Mutating a nanobody against a Dps ferritin-like protein

The target is a Dps DNA-binding ferritin-like protein from an uncultured Caudovirales phage: MVTFTASIEQKADPVMDYVICLLNSVTTAHILHLSSRSYSQHKALEAFYTEIGDHVDDFVEAFQGKYGLLTKYPATADLFAEQDPIAYLEYLKTEVTTLRRADGFPQDSELQNITDEIMQLIDSTLYKLKFLA

The starting binder is a nanobody of 117 residues: QVQLVESGGGLVQAGDSLRLSCAASGRLAEISAMGWFRQAPGKERERVASIRLRSGSTDYADSVKGRFTISRDNAKRTLYLQMNTLKPEDTAVYYCAALDYNDKDYWGQGTQVTVSS

Computed backbone of the complex, before any changes:
């Protein structure tokens, strides 16, 4: 085998990776909330993990209505530990921006619109984390 | 666009352990999987181990199962290959590689591992 592409039996699924990334953010943001020494960050992170799950449900349910059920959820997933909350939310922003444009990610306007809502939540949370004391 | 730089290769004796590192930089969010490949003299390059970055799912060539372990740091910036119980047949140039969601490969320059009997 000469290339990485040729060595992989199945192509990576950007939709599954997107969904798993966002589901992991619920727990990661909760841990960062519990670990915070800043009341304003504590509250901003609480609002984030409380709200993000509904957006993920909206996306997955709409996706599954159009394309069928997502299956093959991984048995484990890495958590983003020992990181500052701003760095974590910037990481999520980069993940969402990249995955929504990946080959194999749906470009339906209603699905992209739900992703816009997720981006809005990330950006508003970043504002609170960076600028409010 | 991703840059990969391997380190940690060298000359060791059979039975020894060695740890390879791969420093990754650039647009890492576009990467779906990373892995280690090797090329022995006169042979084609082969996959040694791979990991899917978001799931953590790993896969190993049969010849290294139980001896080699692929891993990465929490920040996903460094990929490792822990090589235990090294054998002369493990002698090769080891390459770090990354695969993006558009099936484009990225390769490091490679690091030489030589296992003497």
């Amino acid at each position: 085998m000469v290339t990485f592409t040729a060595s992989i039996e199945q192509k990576a699924d950007p939709v599954m990776d997107y969904v798993i990334c966002l589901l992991n953010s619920v727990t990661t943001a909760h841990i960062l909330h519990l670990s915070s020494r800043s009341y304003s960050q504590h509250k901003a992170l609480e609002a984030f993990y409380t709200e993000i799950g509904d957006h993920v449900d909206d996306f997955v349910e709409a996706f599954q209505g159009k394309y069928g059920l997502l299956t093959k959820y991984p048995a484990t997933a890495d958590l983003f530990a020992e990181q500052d909350p701003i760095a974590y939310l910037e990481y999520l922003k980069t993940e969402v921006t990249t995955l929504r444009r990946a080959d194999g990610f749906p470009q339906d306007s209603e699905l992209q619109n739900i992703t816009d809502e997720i981006m809005q939540l990330i950006d508003s949370t970043l504002y609170k984390l960076k600028f409010l004391a | 666009q991703v840059q990969l730089v391997e380190s940690g290769g060298g000359l060791v004796q059979a039975g020894d352990s060695l740890r390879l590192s791969c420093a990754a930089s650039g647009r890492l969010a576009e990467i779906s999987a990373m892995g280690w490949f090797r090329q022995a003299p006169g042979k084609e390059r082969e996959r040694v181990a791979s990991i899917r970055l978001r799931s953590g799912s790993t896969d190993y060539a049969d010849s290294v199962k139980g001896r080699f372990t692929i891993s990465r740091d929490n920040a996903k910036r460094t990929l490792y290959l822990q090589m235990n119980t090294l054998k002369p047949e493990d002698t090769a140039v080891y390459y770090c590689a990354a695969l993006d969601y558009n099936d484009k490969d990225y390769w490091g320059q490679g690091t030489q591992v030589t296992v003497s009997s």

The site combines the target's N-terminal stretch, through about I20, with the helix and loop running from T94 to D103. In the starting design, binder A33, F37, S50, A97, L99 and D105 gather around target F4. Binder Y101, in CDR3, lies between target P14 and L99, while binder R54 and D103 form salt bridges with target E95 and K11, respectively. Residues are numbered sequentially along each chain, without an antibody scheme. All structures and binding outcomes here are computed predictions, not measurements.

The first mutant, R52K in CDR2, is predicted to bind far better than the starting design. Lysine keeps arginine's hydrogen bond to the backbone of target Q10 and also rests against target A12, perhaps because its slimmer tip fits this loop more easily. Binder R72 loses its salt bridge to target D78, and binder Y101 loses packing with target A12 and D17. This mutant becomes the baseline.

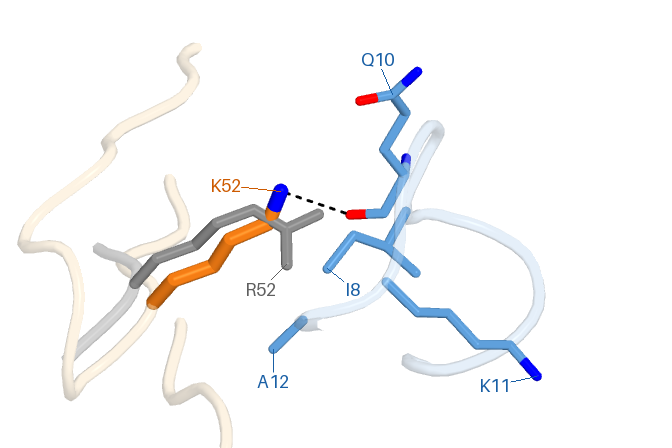
R52K beside target Q10 and A12, with the old side chain in gray, the new one in orange and target residues in blue. Each close-up shows one of several predicted models, with close polar atoms joined by dashes; some don't hold up in repeat predictions, and the text doesn't count them.

A33P+Y101D ranks far lower than the baseline, and the binder cannot be placed with confidence. In the baseline, binder A33 meets target F4, while binder Y101 lies against target P14, L99 and A102 and hydrogen-bonds to D17. Aspartate may be repelled by D17, and proline may distort CDR1, but their effects cannot be separated.

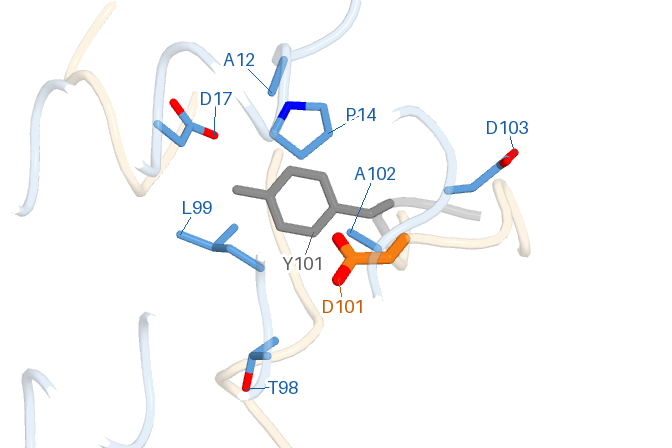
Y101D laid onto the earlier design's pose, near target P14, D17, L99 and A102.

D103N, in the binder's CDR3, ranks far worse. Asparagine still touches target K11 and adds a hydrogen bond to the backbone of target A12, but the K11 salt bridge and the contacts with target T5 disappear. Binder K52 also loses its hold on target Q10 and A12, so in this background the cost may extend beyond the missing charge.

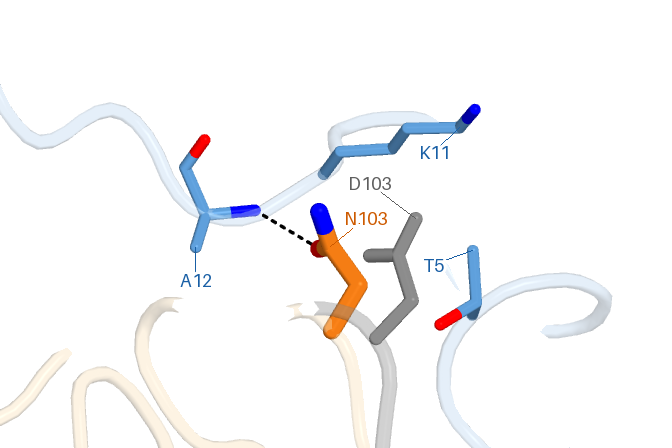
Binder D103N with target T5, K11 and A12.

Y101L+D105S is predicted to bind much more weakly. Leucine retains target P14 and L99 but gives up A102 and the hydrogen bond to D17. Serine only grazes the target's N-terminal stretch, where aspartate hydrogen-bonds to F4 and T5. Either loss could be responsible, and a new salt bridge from binder R54 to target D17 does not compensate.

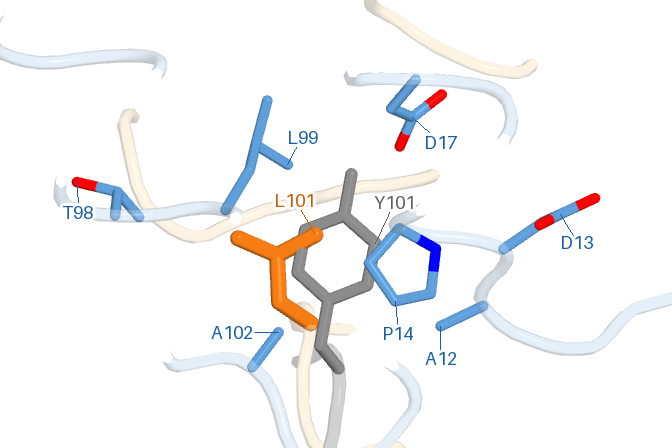
Y101L among target P14, D17, L99 and A102.

With E30D+K52N, the design ranks far lower. In CDR1, D30 gains a hydrogen bond to target T98, which glutamate hardly reaches. The short N52, however, loses the bond to target Q10 and most of the contact with A12, which plausibly outweighs that gain.

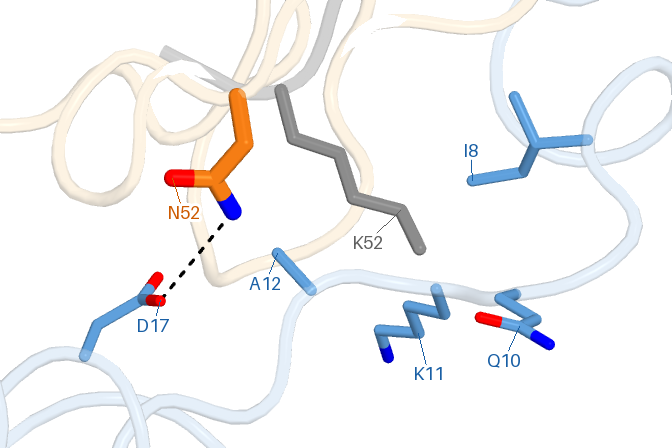
K52N near target Q10, A12 and D17.

S32V+R54H ranks far worse and yields no reliable model of the complex. Baseline S32 only skims target A12, whereas R54 lies along target D17 and pairs with E95. A shorter, mostly neutral histidine would probably lose that salt bridge, though the branched valine may also contribute.

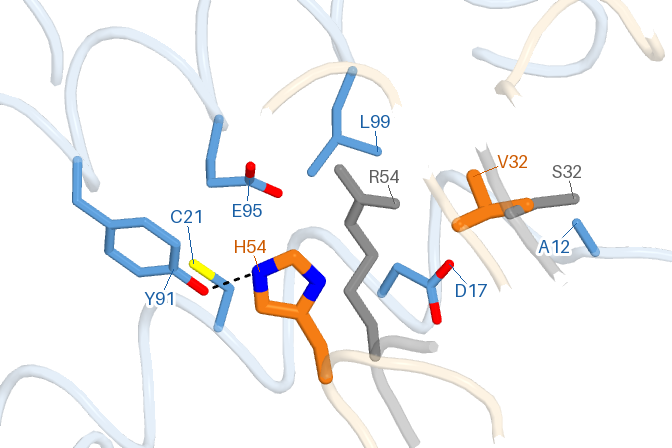
R54H and S32V with target A12, D17 and E95.

R54Y+D105N is predicted to bind worse. Tyrosine contacts target D17, I20, C21 and E95 and hydrogen-bonds to Y91 and E95, but cannot form the salt bridge. Binder N105 keeps the bonds to the target F4 backbone and T5 side chain while losing the one to the T5 backbone. Both mutations remove a charge, and either could account for the decline despite tyrosine's broader contact.

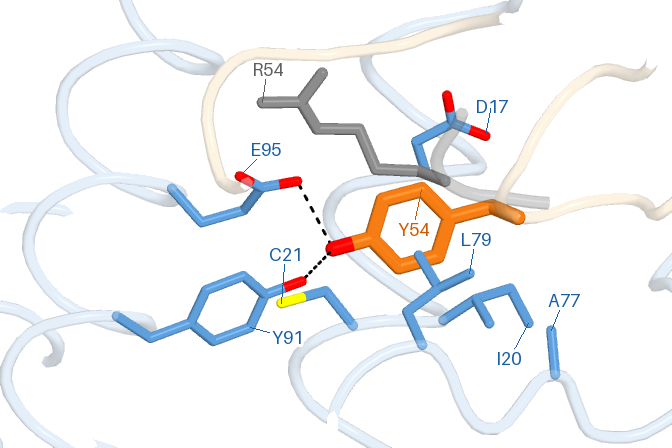
R54Y among target D17, I20, C21, Y91 and E95.

R54A+Y101K ranks far lower, with the binder's position left uncertain. Alanine cannot pair with target E95, and lysine puts a charge where the tyrosine ring covers nonpolar target P14 and L99. Any attraction between lysine and target D17 appears insufficient to offset these changes.

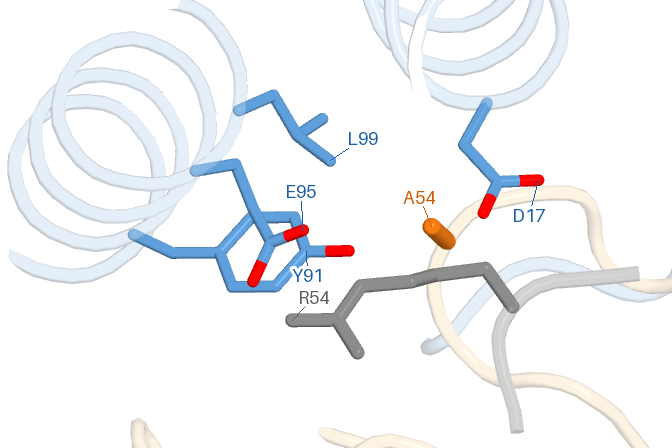
R54A near target D17, Y91, E95 and L99.

Y101I alone is predicted to bind far more weakly, and no dependable arrangement of the chains emerges. Isoleucine is hydrophobic but lacks both the flat ring and the hydroxyl that can bond to target D17. Nonpolar character alone therefore seems inadequate here.

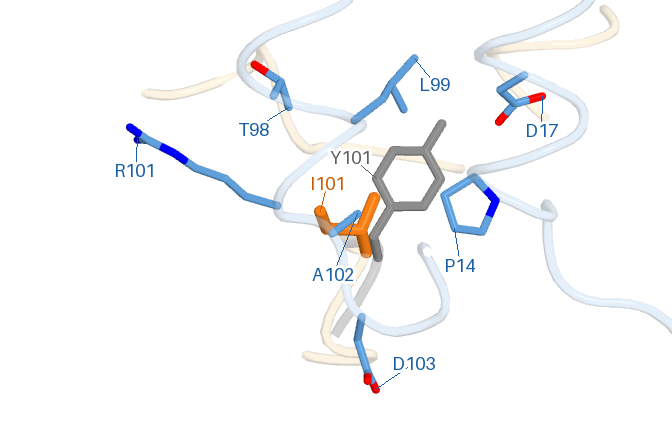
Y101I laid onto the earlier design's pose, near target P14, D17, L99 and A102.

S32A+Y101R also ranks far worse, without a trustworthy placement. Position 32 makes little contact in the baseline, so suspicion falls on the arginine. It could in principle pair with target D17, but is probably a poor substitute for the ring against target P14, L99 and A102.

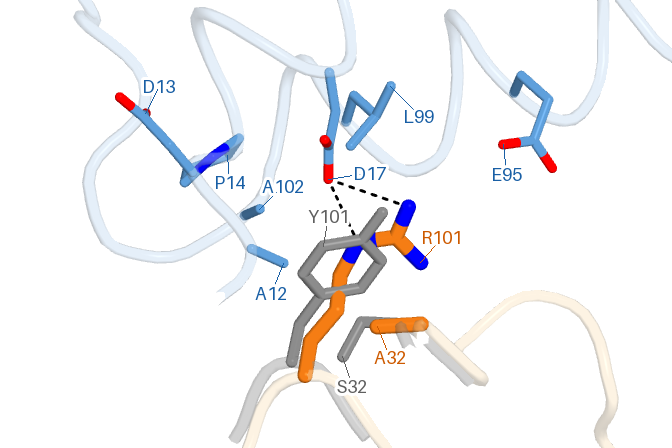
Y101R and S32A with target A12, P14, D17 and L99.

S32A+K52L is predicted to bind better. Alanine, like serine, only brushes target A12. Leucine trades lysine's backbone hydrogen bond for packing against target Q10 and A12, suggesting that a close nonpolar fit can replace that bond. Elsewhere, binder K76 gains a salt bridge to target D78, and binder Y101 regains packing with target D17. Both mutations enter the baseline.

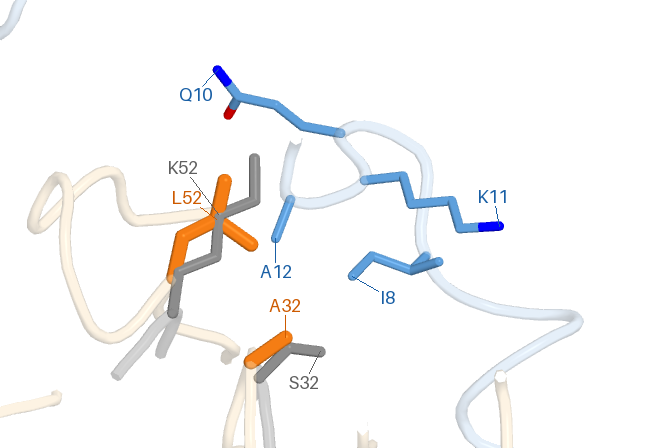
K52L and S32A beside target I8, Q10, K11 and A12.

S55L+S57I, both in CDR2, ranks higher than this new baseline. Leucine settles against target I20, which serine scarcely touches, while isoleucine gives up a hydrogen bond to target Q10. Binder N102 gains packing with target D103, and the contacts just gained by binder K76 and Y101 are lost. Covering the hydrophobic I20 is a plausible source of the improvement, although neither mutation is tested alone. Both are carried forward.

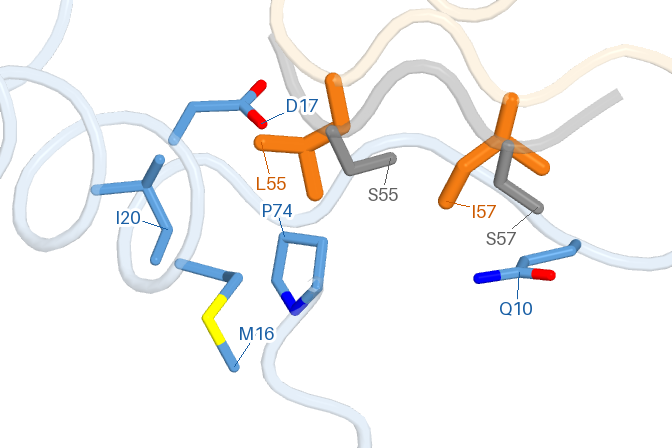
S55L and S57I with target Q10, D17, I20 and P74.

E30D+A32S ranks about the same, so the baseline stays. Before and after, these CDR1 positions sit at the fringe of the interface, near target T98 and A12 respectively. This tolerance points toward K52N as the likelier problem in E30D+K52N.

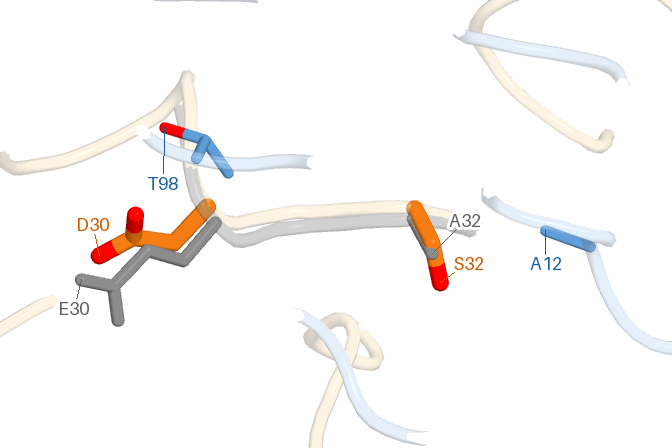
E30D and A32S near target T98 and A12.

For E30D+D103N, predicted binding is essentially unchanged, and the mutant is not kept. Binder D30 remains marginal, while N103 loses the salt bridge to target K11 and the backbone hydrogen bond to T5. Binder Y101 gains contact with target T98 and a backbone hydrogen bond with target D103, which may compensate. The cost of D103N thus seems to depend on context, possibly including the replacement of binder K52 by leucine.

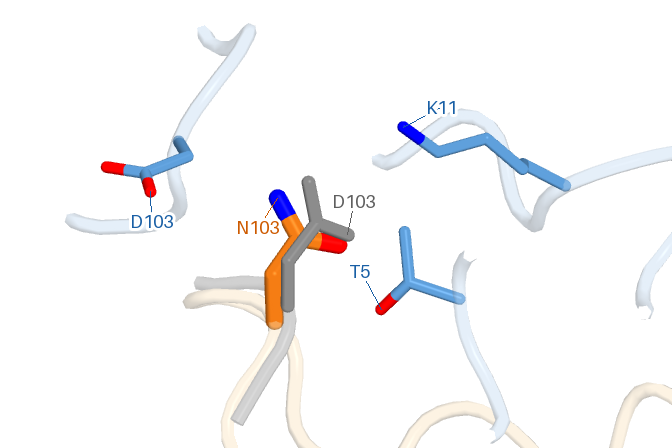
Binder D103N with target T5, K11 and D103.

A32S by itself ranks level with the baseline, which retains alanine. Neither side chain makes more than glancing contact with target A12. Since undoing S32A has so little effect, K52L probably supplies the earlier gain from S32A+K52L.

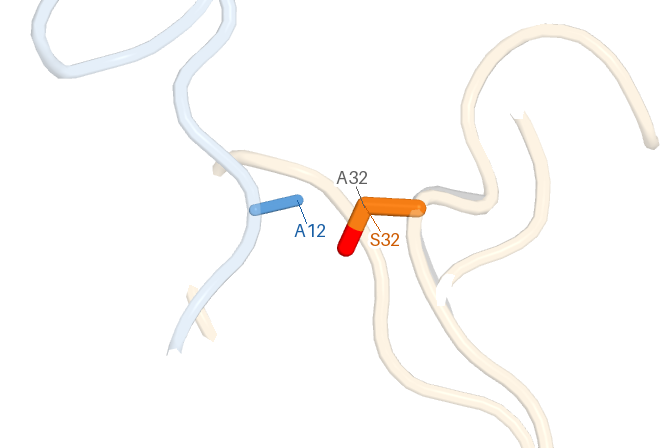
A32S beside target A12.

I57M+Y101M is predicted to bind far worse, and the modelled complex is too uncertain to read. Baseline I57 hardly engages target Q10, making the loss of tyrosine the likelier cause. Flexible methionine offers neither a ring for the nonpolar patch nor a hydrogen-bond donor for target D17.

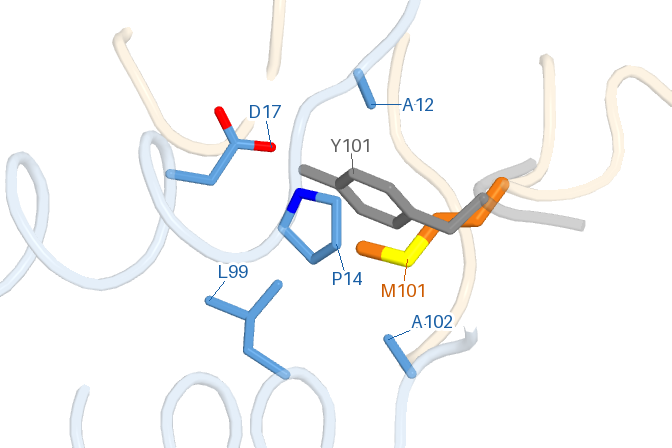
Y101M among target P14, D17, L99 and A102.

The best design overall is S32A+R52L+S55L+S57I relative to the start. It is predicted to bind far more tightly than the starting nanobody, with a confidently modelled interface.

Its sequence is: QVQLVESGGGLVQAGDSLRLSCAASGRLAEIAAMGWFRQAPGKERERVASILLRLGITDYADSVKGRFTISRDNAKRTLYLQMNTLKPEDTAVYYCAALDYNDKDYWGQGTQVTVSS

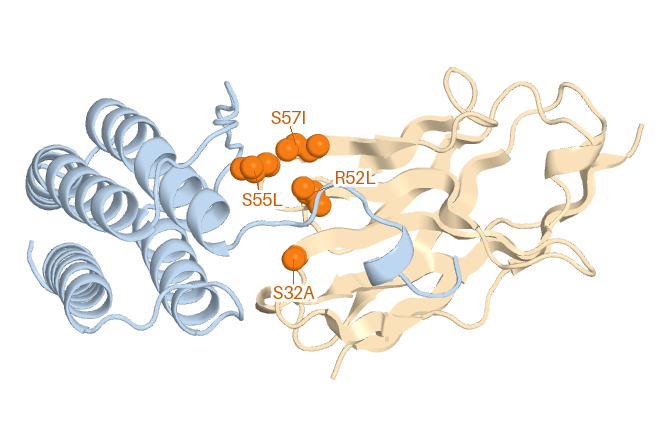
The whole final complex, with the target in pale blue, the binder in pale orange and side chains that differ from the start as orange spheres.

For this target, the predictions most consistently favor tyrosine at binder position 101, where it covers target P14, L99 and A102 and hydrogen-bonds to D17. Every mutant replacing it, whether with a charged or a nonpolar residue, ranks far worse, although only Y101I isolates the position. They also favor keeping binder R54 opposite target E95 and binder D105 against the target F4 backbone, on evidence from paired mutations. Binder A33, F37, S50, A97 and L99 surround target F4 in the best design, but are largely untested.

In CDR2, the predictions favor leucine at 52, against target Q10 and A12, and the L55 and I57 pair, with L55 reaching target I20. A short polar residue at 52 looks best avoided. Aspartate is the safer choice at binder position 103, facing target K11, since asparagine is tolerated in only one of the settings tried. Conservative changes at binder positions 30 and 32 make little predicted difference.